Designing a minibinder for a Moorena helix-turn-helix protein

The target is a helix-turn-helix domain-containing protein from Moorena.

Target sequence: MPKKRSTDHAIYYQRYLDRLAQLAGNKPTRPKSYPRPLTDLDRILIQMYSHWQLAMTPKEFISKWEVSREDIALICSRSISTVNSWFAGTKRYKAPAAEVLRHLALMDFLLENFDAIPRELLERLCGNNLEGYSP

Starting binder sequence: MKEIIKKIIKLISEMIKSGGKGGSASDLVAILREALKEAAEENPSLFEFASKSLERAKKRNDHRQAEVAAFFLSILLEVEEENQ

This is the structural model for those sequences.
Amino acid sequence: MPKKRSTDHAIYYQRYLDRLAQLAGNKPTRPKSYPRPLTDLDRILIQMYSHWQLAMTPKEFISKWEVSREDIALICSRSISTVNSWFAGTKRYKAPAAEVLRHLALMDFLLENFDAIPRELLERLCGNNLEGYSP
Amino acid sequence: MKEIIKKIIKLISEMIKSGGKGGSASDLVAILREALKEAAEENPSLFEFASKSLERAKKRNDHRQAEVAAFFLSILLEVEEENQ
Repeated sequence: MPKKRSTDHAIYYQRYLDRLAQLAGNKPTRPKSYPRPLTDLDRILIQMYSHWQLAMTPKEFISKWEVSREDIALICSRSISTVNSWFAGTKRYKAPAAEVLRHLALMDFLLENFDAIPRELLERLCGNNLEGYSP
Repeated sequence: MKEIIKKIIKLISEMIKSGGKGGSASDLVAILREALKEAAEENPSLFEFASKSLERAKKRNDHRQAEVAAFFLSILLEVEEENQ
């Protein structure tokens, strides 16, 4: 068996699932059945992050969340003039940077899962600005 | 659209501005890596959150959400290796 590089990530992922089950008080008597086993699709998805394919366009984001261009400017830390160029026609159009596309994809994920985000993660992301987030 | 969504957007966006060590929003990956590293040592629920998010995205056939959840998992795996 000359190479097993792709299975190394699966082993680490499985270890994390086993640890989580132990800390939750569940018995990991059947680790491959209790912790969710990694599928081939899971491994492919984990590998794909290394290519930075996390992308969501400003047009997709506005359509999904029905927010304003000012909201996009706030999210992406760009001027409203820059944001307007992302929606302009023809000669005034300027494509969003890859970093903007990645940022919108990550914000989309946080919004979709906002009610499930662990408090500890929110505290580290928000610092001391959690006053507006009340359980 | 709901005012709640706008409040969440403002909360998260302002958090990135202030929590990014005075950096730009372009550092979100670095901010997430740091936050995940610090929080994971205190609470294993982060791994469960990412794993459940991946499972939910797969059931919905939502490829973008699945990729982001897998990205979170890859960071958690990477942090665990570095802590060895």

Every structure and every effect on binding described here is a computer prediction, not a measurement.

Trial 1. Does the L36->I, Q65->D variant outperform the starting design? Binder L36 touches target L121, while binder Q65 hydrogen-bonds to target D108 and N113 and lies against F109 and E112. Prediction: No, it underperforms, and the starting design remains the incumbent. I36 keeps its contact, but D65 loses the hydrogen bonds and the binder shifts. Repulsion between the new aspartate and target D108 and E112 is a likely cause.

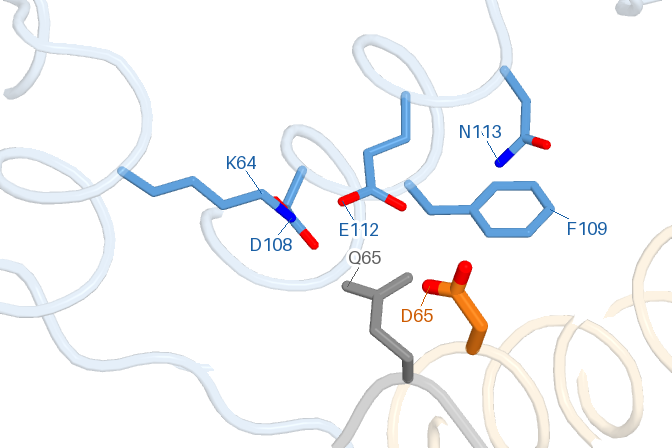
Binder Q65->D near target D108, F109, E112 and N113, with the old side chain gray, the new one orange and target residues blue. These views use one predicted model apiece and draw its polar contacts as dashes; a bond that most other predictions lack is treated as absent in the text.

Trial 2. Would R56->E, R64->E and A66->G strengthen the binder's grip? Binder R56 grazes target N113, and binder A66 has no steady partner. Binder R64 forms a salt bridge with target E60, hydrogen-bonds to the backbone of target A55 and touches target M56 and A105. Prediction: No, they weaken it greatly. The variant cannot be placed reliably on the target. Reversing the charge at 64 may be responsible, though glycine could also loosen helix 4.

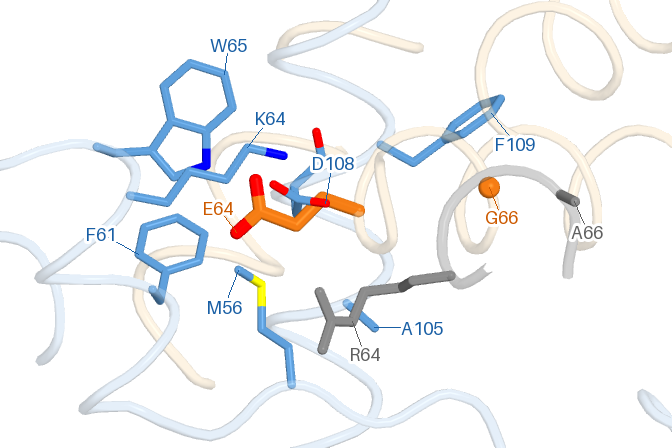
R64->E and A66->G, laid onto the earlier pose, near target M56, A105 and D108.

Trial 3. Does V29->E improve binding? Binder V29, in helix 2, only brushes target R102 and L106. Prediction: Yes, and the variant becomes the incumbent. The pose shifts, and E29 forms a salt bridge with target R102 while resting against L106. Glutamate seems to supply both the reach and the charge that valine lacks.

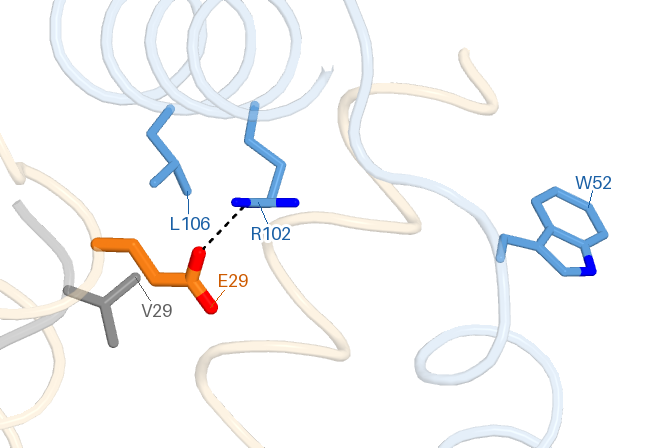
V29->E beside target W52, R102 and L106.

Trial 4. Would dropping the I8->F, F47->I variant mean missing a better binder? Binder I8, in helix 1, contacts target L111 and F114; binder F47 makes no stable contact. Prediction: Yes, it binds better, and both mutations carry forward. F8 meets target F114, L122 and C126, while I47 still has no partner. The larger ring probably fills this hydrophobic patch better, although neither mutation is tested alone.

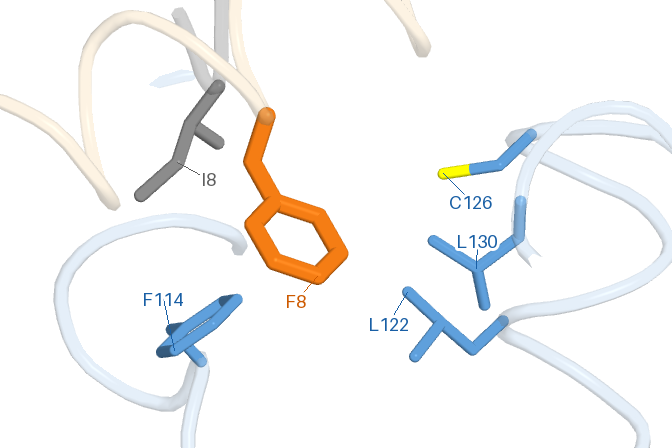
I8->F among target F114, L122 and C126, with the old binder laid onto the new pose.

Trial 5. Suppose L11->G and A69->M were present: would the binder be poorer? Binder L11 sits against target C126 and Y133, and binder A69 against target F109. Prediction: Yes, far poorer. G11 only skims the target, M69 has no steady contact, and the binder moves. Glycine removes a hydrophobic side chain and may destabilize helix 1, while methionine may be too large for alanine's place.

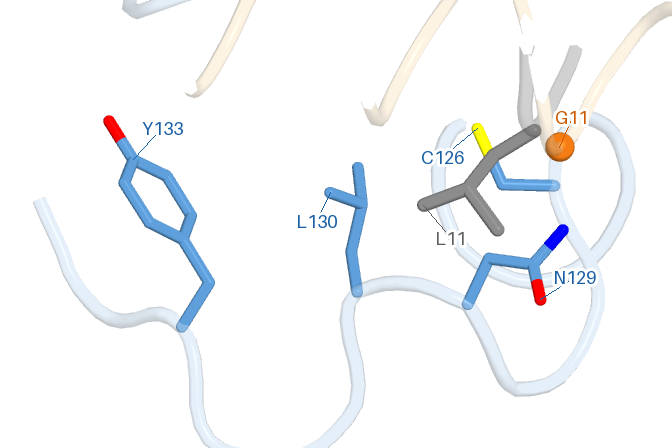
L11->G near target C126, N129, L130 and Y133.

Trial 6. Does the variant with I5->F, H63->K, Q65->N and L77->F outperform the incumbent? Binder I5 touches target W65 and L111, and binder Q65 hydrogen-bonds to target D108 and N113. Binder H63 has no regular partner, and L77 grazes target L38. Prediction: Yes, it outperforms, and all four mutations are kept. F5 adds target F114 to its contacts, F77 reaches target R19 and L23, N65 retains the bond to target D108, and K63 stays free. Broader aromatic packing may explain the gain, but no mutation is isolated.

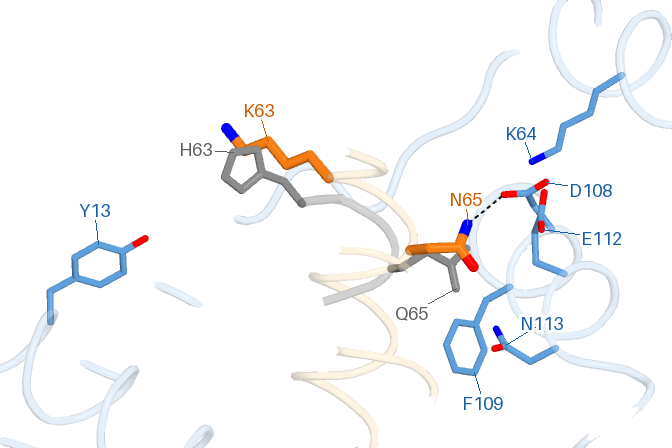
Q65->N and H63->K with target D108, F109, E112 and N113.

Trial 7. Would E3->M, I12->V and E67->G tighten the grip? Binder E3 has no lasting contact, I12 touches target M107 and L125, and binder E67 touches target W52. Prediction: Yes, they strengthen binding, giving a new incumbent. V12 keeps both partners, while M3 and G67 have none. Elsewhere, binder F8 gains target M107 and binder R56 hydrogen-bonds to target N113. The mutated residues' own contacts do not explain the gain.

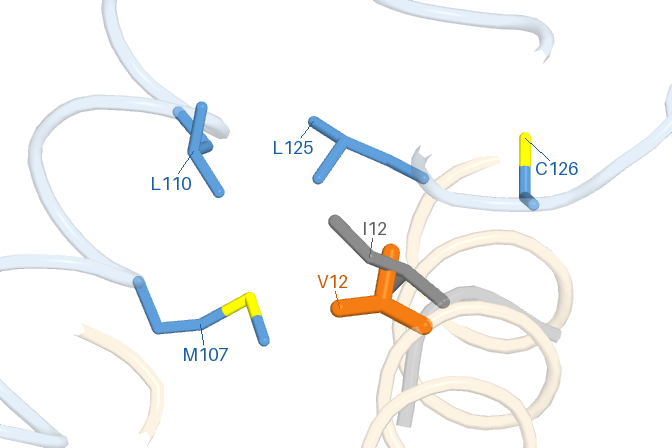
I12->V beside target M107, L110, L125 and C126.

Trial 8. Do R64->H, V68->T and E78->R, all in helix 4, improve binding? Binder R64 engages target A55, M56, E60 and A105; binder V68 nestles against target L54, L106 and F109; binder E78 has no steady partner. Prediction: No, they make binding worse. H64 keeps only the backbone hydrogen bond, T68 loses target L106, and R78 finds no partner. Histidine's shorter, mostly neutral side chain is a plausible cause, as is threonine's hydroxyl in hydrophobic surroundings.

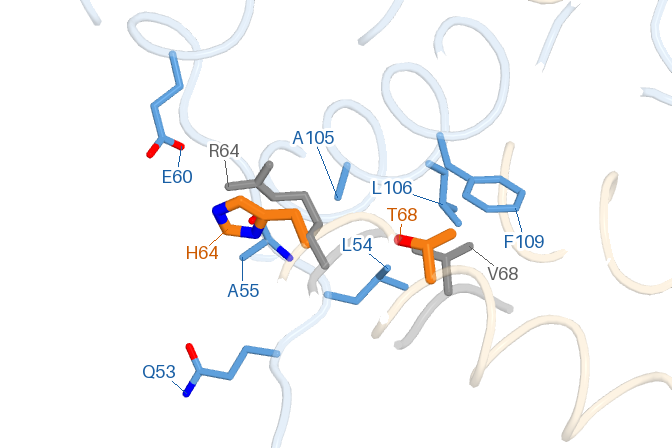
R64->H and V68->T with target L54, A55, E60, L106 and F109.

Trial 9. Would discarding the variant with E29->Q, F49->L, F72->L and L73->F mean missing a better binder? Binder E29 pairs with target R102, and binder F49 covers target F109, N113 and A116 through P118. Binder F72 also touches target F109, while binder L73 has no stable contact. Prediction: No, drop it; binding declines sharply. No dependable pose emerges. Neutralizing the glutamate and removing two interface rings could each contribute, as could the added bulk at 73.

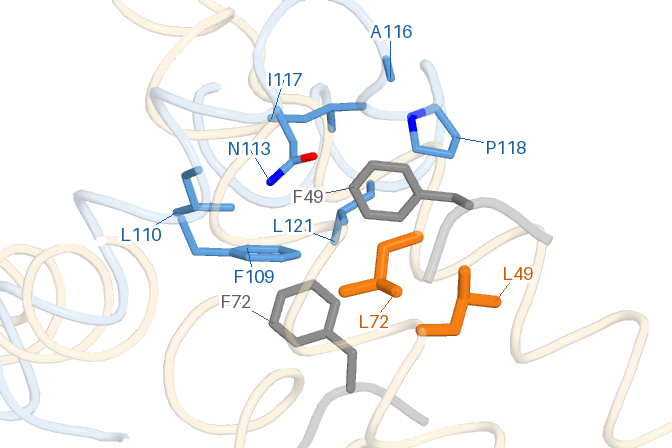
F49->L and F72->L, laid onto the earlier pose, near target F109, N113, I117 and P118.

Trial 10. With I4->R, F5->I, G67->E and F77->L, would the binder be poorer? Binder I4 contacts target F114, L130 and Y133, and binder F5 contacts target W65, L111 and F114. Binder G67 has no partner, and F77 now touches target Y16. Prediction: Yes, poorer. R4 gains a salt bridge with target D115 but leaves L130 and Y133, and binder I5 loses target F114. Binder E67 only skims the surface, and L77 meets target D42. Lost hydrophobic packing along helix 1 may outweigh the new charge pair.

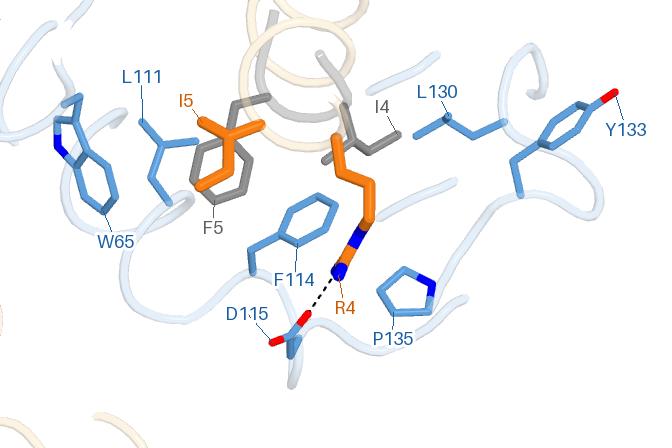
I4->R and F5->I with target W65, F114, D115, L130 and Y133.

Trial 11. Does the K2->Y, R56->K variant outperform the incumbent? Binder K2 brushes target E66, and binder R56 hydrogen-bonds to target N113. Prediction: No, it underperforms. Y2 stays marginal, and K56 bonds to the backbone of target E112 instead. Helix 1 also loses contacts with target C126 and L130, so the cost may be partly indirect.

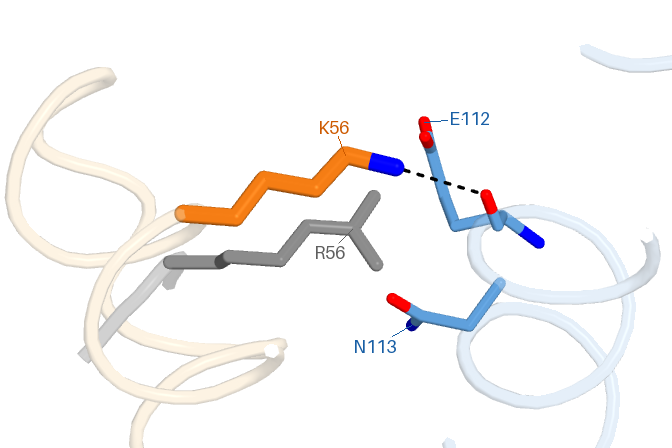
R56->K beside target E112 and N113.

Trial 12. Would A25->P, V68->A and F77->L strengthen the grip? Binder A25, in a loop, grazes target R78; binder V68 touches target L54, L106 and F109; binder F77 touches target Y16. Prediction: No, binding stays roughly where it is, and the incumbent stands. P25 has no steady contact, A68 keeps only target F109, and L77 still meets target Y16. Positions 68 and 77 appear to tolerate smaller nonpolar side chains, at least in this combination.

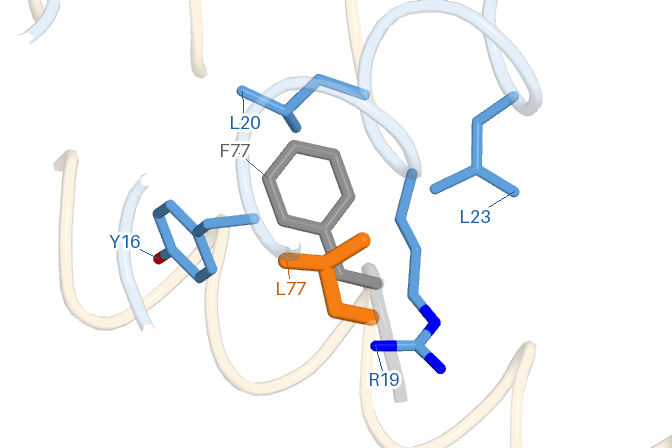
F77->L near target Y16, R19 and L23, with the old binder laid onto the new pose.

Trial 13. Do M15->Q, S53->A, K63->P and F71->W improve binding? Binder M15 lies against target L125 and C126, and binder S53 touches target F109 and hydrogen-bonds to N113. Binder K63 is free, and F71 meets target L106. Prediction: No, they are roughly neutral and are not kept. Q15 loses target L125, A53 loses the hydrogen bond, P63 stays free, and W71 adds target S50. A new salt bridge from binder R64 to target D108 may help offset the losses.

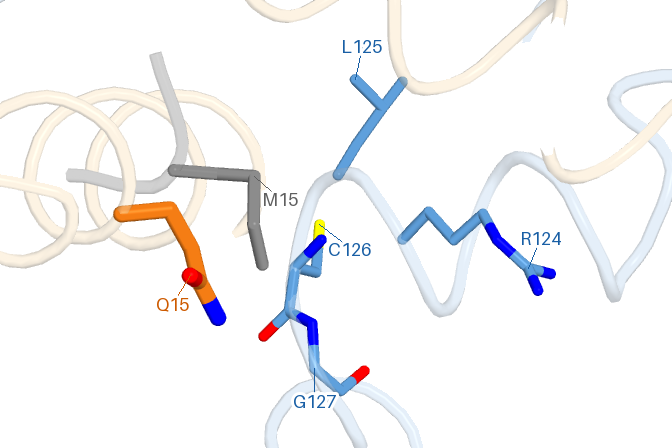
M15->Q beside target R124, L125 and C126.

Trial 14. Would leaving out E42->V with L73->F mean missing a better binder? Binder E42, in helix 2, forms a salt bridge with target R124; binder L73 has no regular partner. Prediction: No, drop the pair; binding falls steeply. V42 touches target E120 with no salt bridge, F73 reaches target I46, and helix 1 loses contacts with target L130. The missing charge pair is a plausible cause, but L73->F also accompanies the large decline in trial 9.

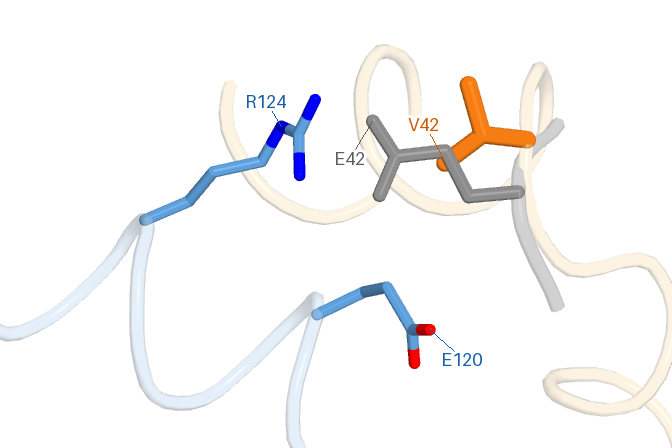
E42->V beside target E120 and R124.

Trial 15. Suppose R64->K and N65->D were present: would the binder be poorer? Binder R64 bonds to target E60 and the A55 backbone, and binder N65 hydrogen-bonds to target D108 and N113. Prediction: Yes, poorer. The lysine trades arginine's bonds for a salt bridge with target D108 and sits near the target's own K64. Binder D65 loses its hydrogen bonds and faces target D108 and E112. As in trial 1, repulsion between like charges probably contributes.

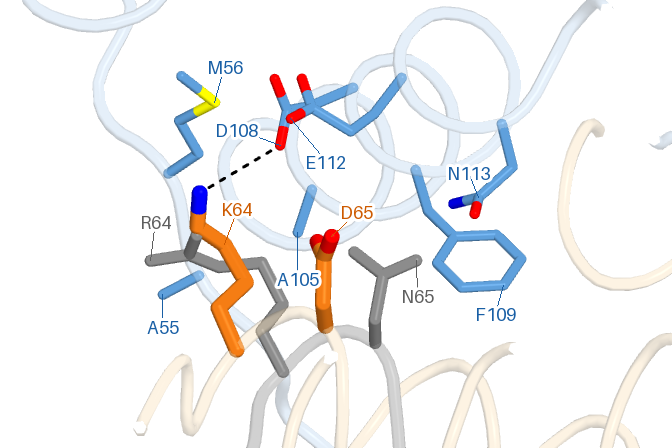
R64->K and N65->D with target A55, D108, E112 and N113.

Trial 16. Does the S13->A, L46->V variant outperform the incumbent? Binder S13 rests against target L74, and binder L46 against target P118. Prediction: Yes, it outperforms, and both mutations are kept. Each new residue retains its partner, while binder F49 gains target L121 and binder V68 gains target A105. Alanine favors helices and may suit a leucine neighbor better than serine does, but the contacts do not settle which mutation helps.

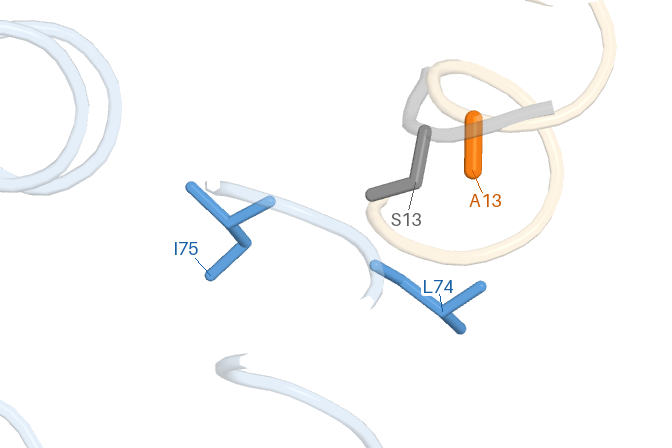
S13->A beside target L74 and I75.

The design from trial 16 is the best overall, with a confidently modelled interface and far better predicted binding than the start. It carries E3->M, I5->F, I8->F, I12->V, S13->A, V29->E, L46->V, F47->I, H63->K, Q65->N, E67->G and L77->F.

Final binder sequence: MKMIFKKFIKLVAEMIKSGGKGGSASDLEAILREALKEAAEENPSVIEFASKSLERAKKRNDKRNAGVAAFFLSILFEVEEENQ

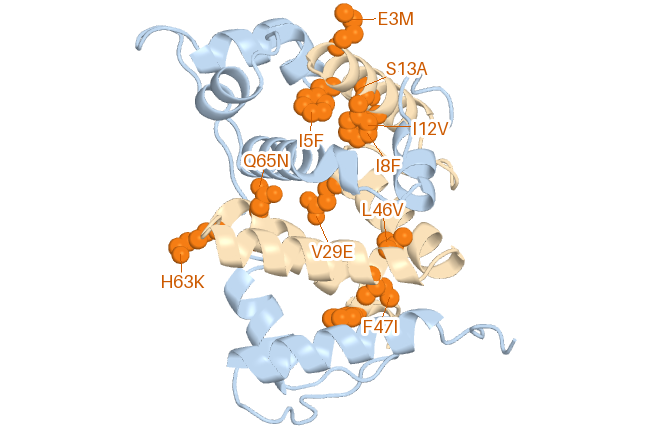
The final complex, with the target pale blue, the binder pale orange and side chains that differ from the start as orange spheres.

What does this target want from a binder? The predictions favor a broad hydrophobic face with well-placed aromatic rings. In helix 1, binder F5 and F8 together cover target W65, M107, L111, F114 and L122, supported by nonpolar binder residues at 4 and 11 and smaller ones at 12 and 13. Binder F49, A69 and F72 gather around target F109.

Around that face, the predictions favor complementary polar groups: glutamate at binder 29 for target R102, glutamate at 42 for target R124, arginine at 64 for target E60 and the A55 backbone, and a neutral amide at 65 near target D108 and N113. Only the glutamate at 29 is tested alone, so the other preferences are inferred from combined mutations and modelled contacts.

The predictions disfavor variants that put aspartate at binder 65, replace R64, strip position 11 to glycine, shrink the rings at 49 and 72, or place phenylalanine at 73. A new salt bridge does not guarantee a predicted gain when existing packing or hydrogen bonds are given up.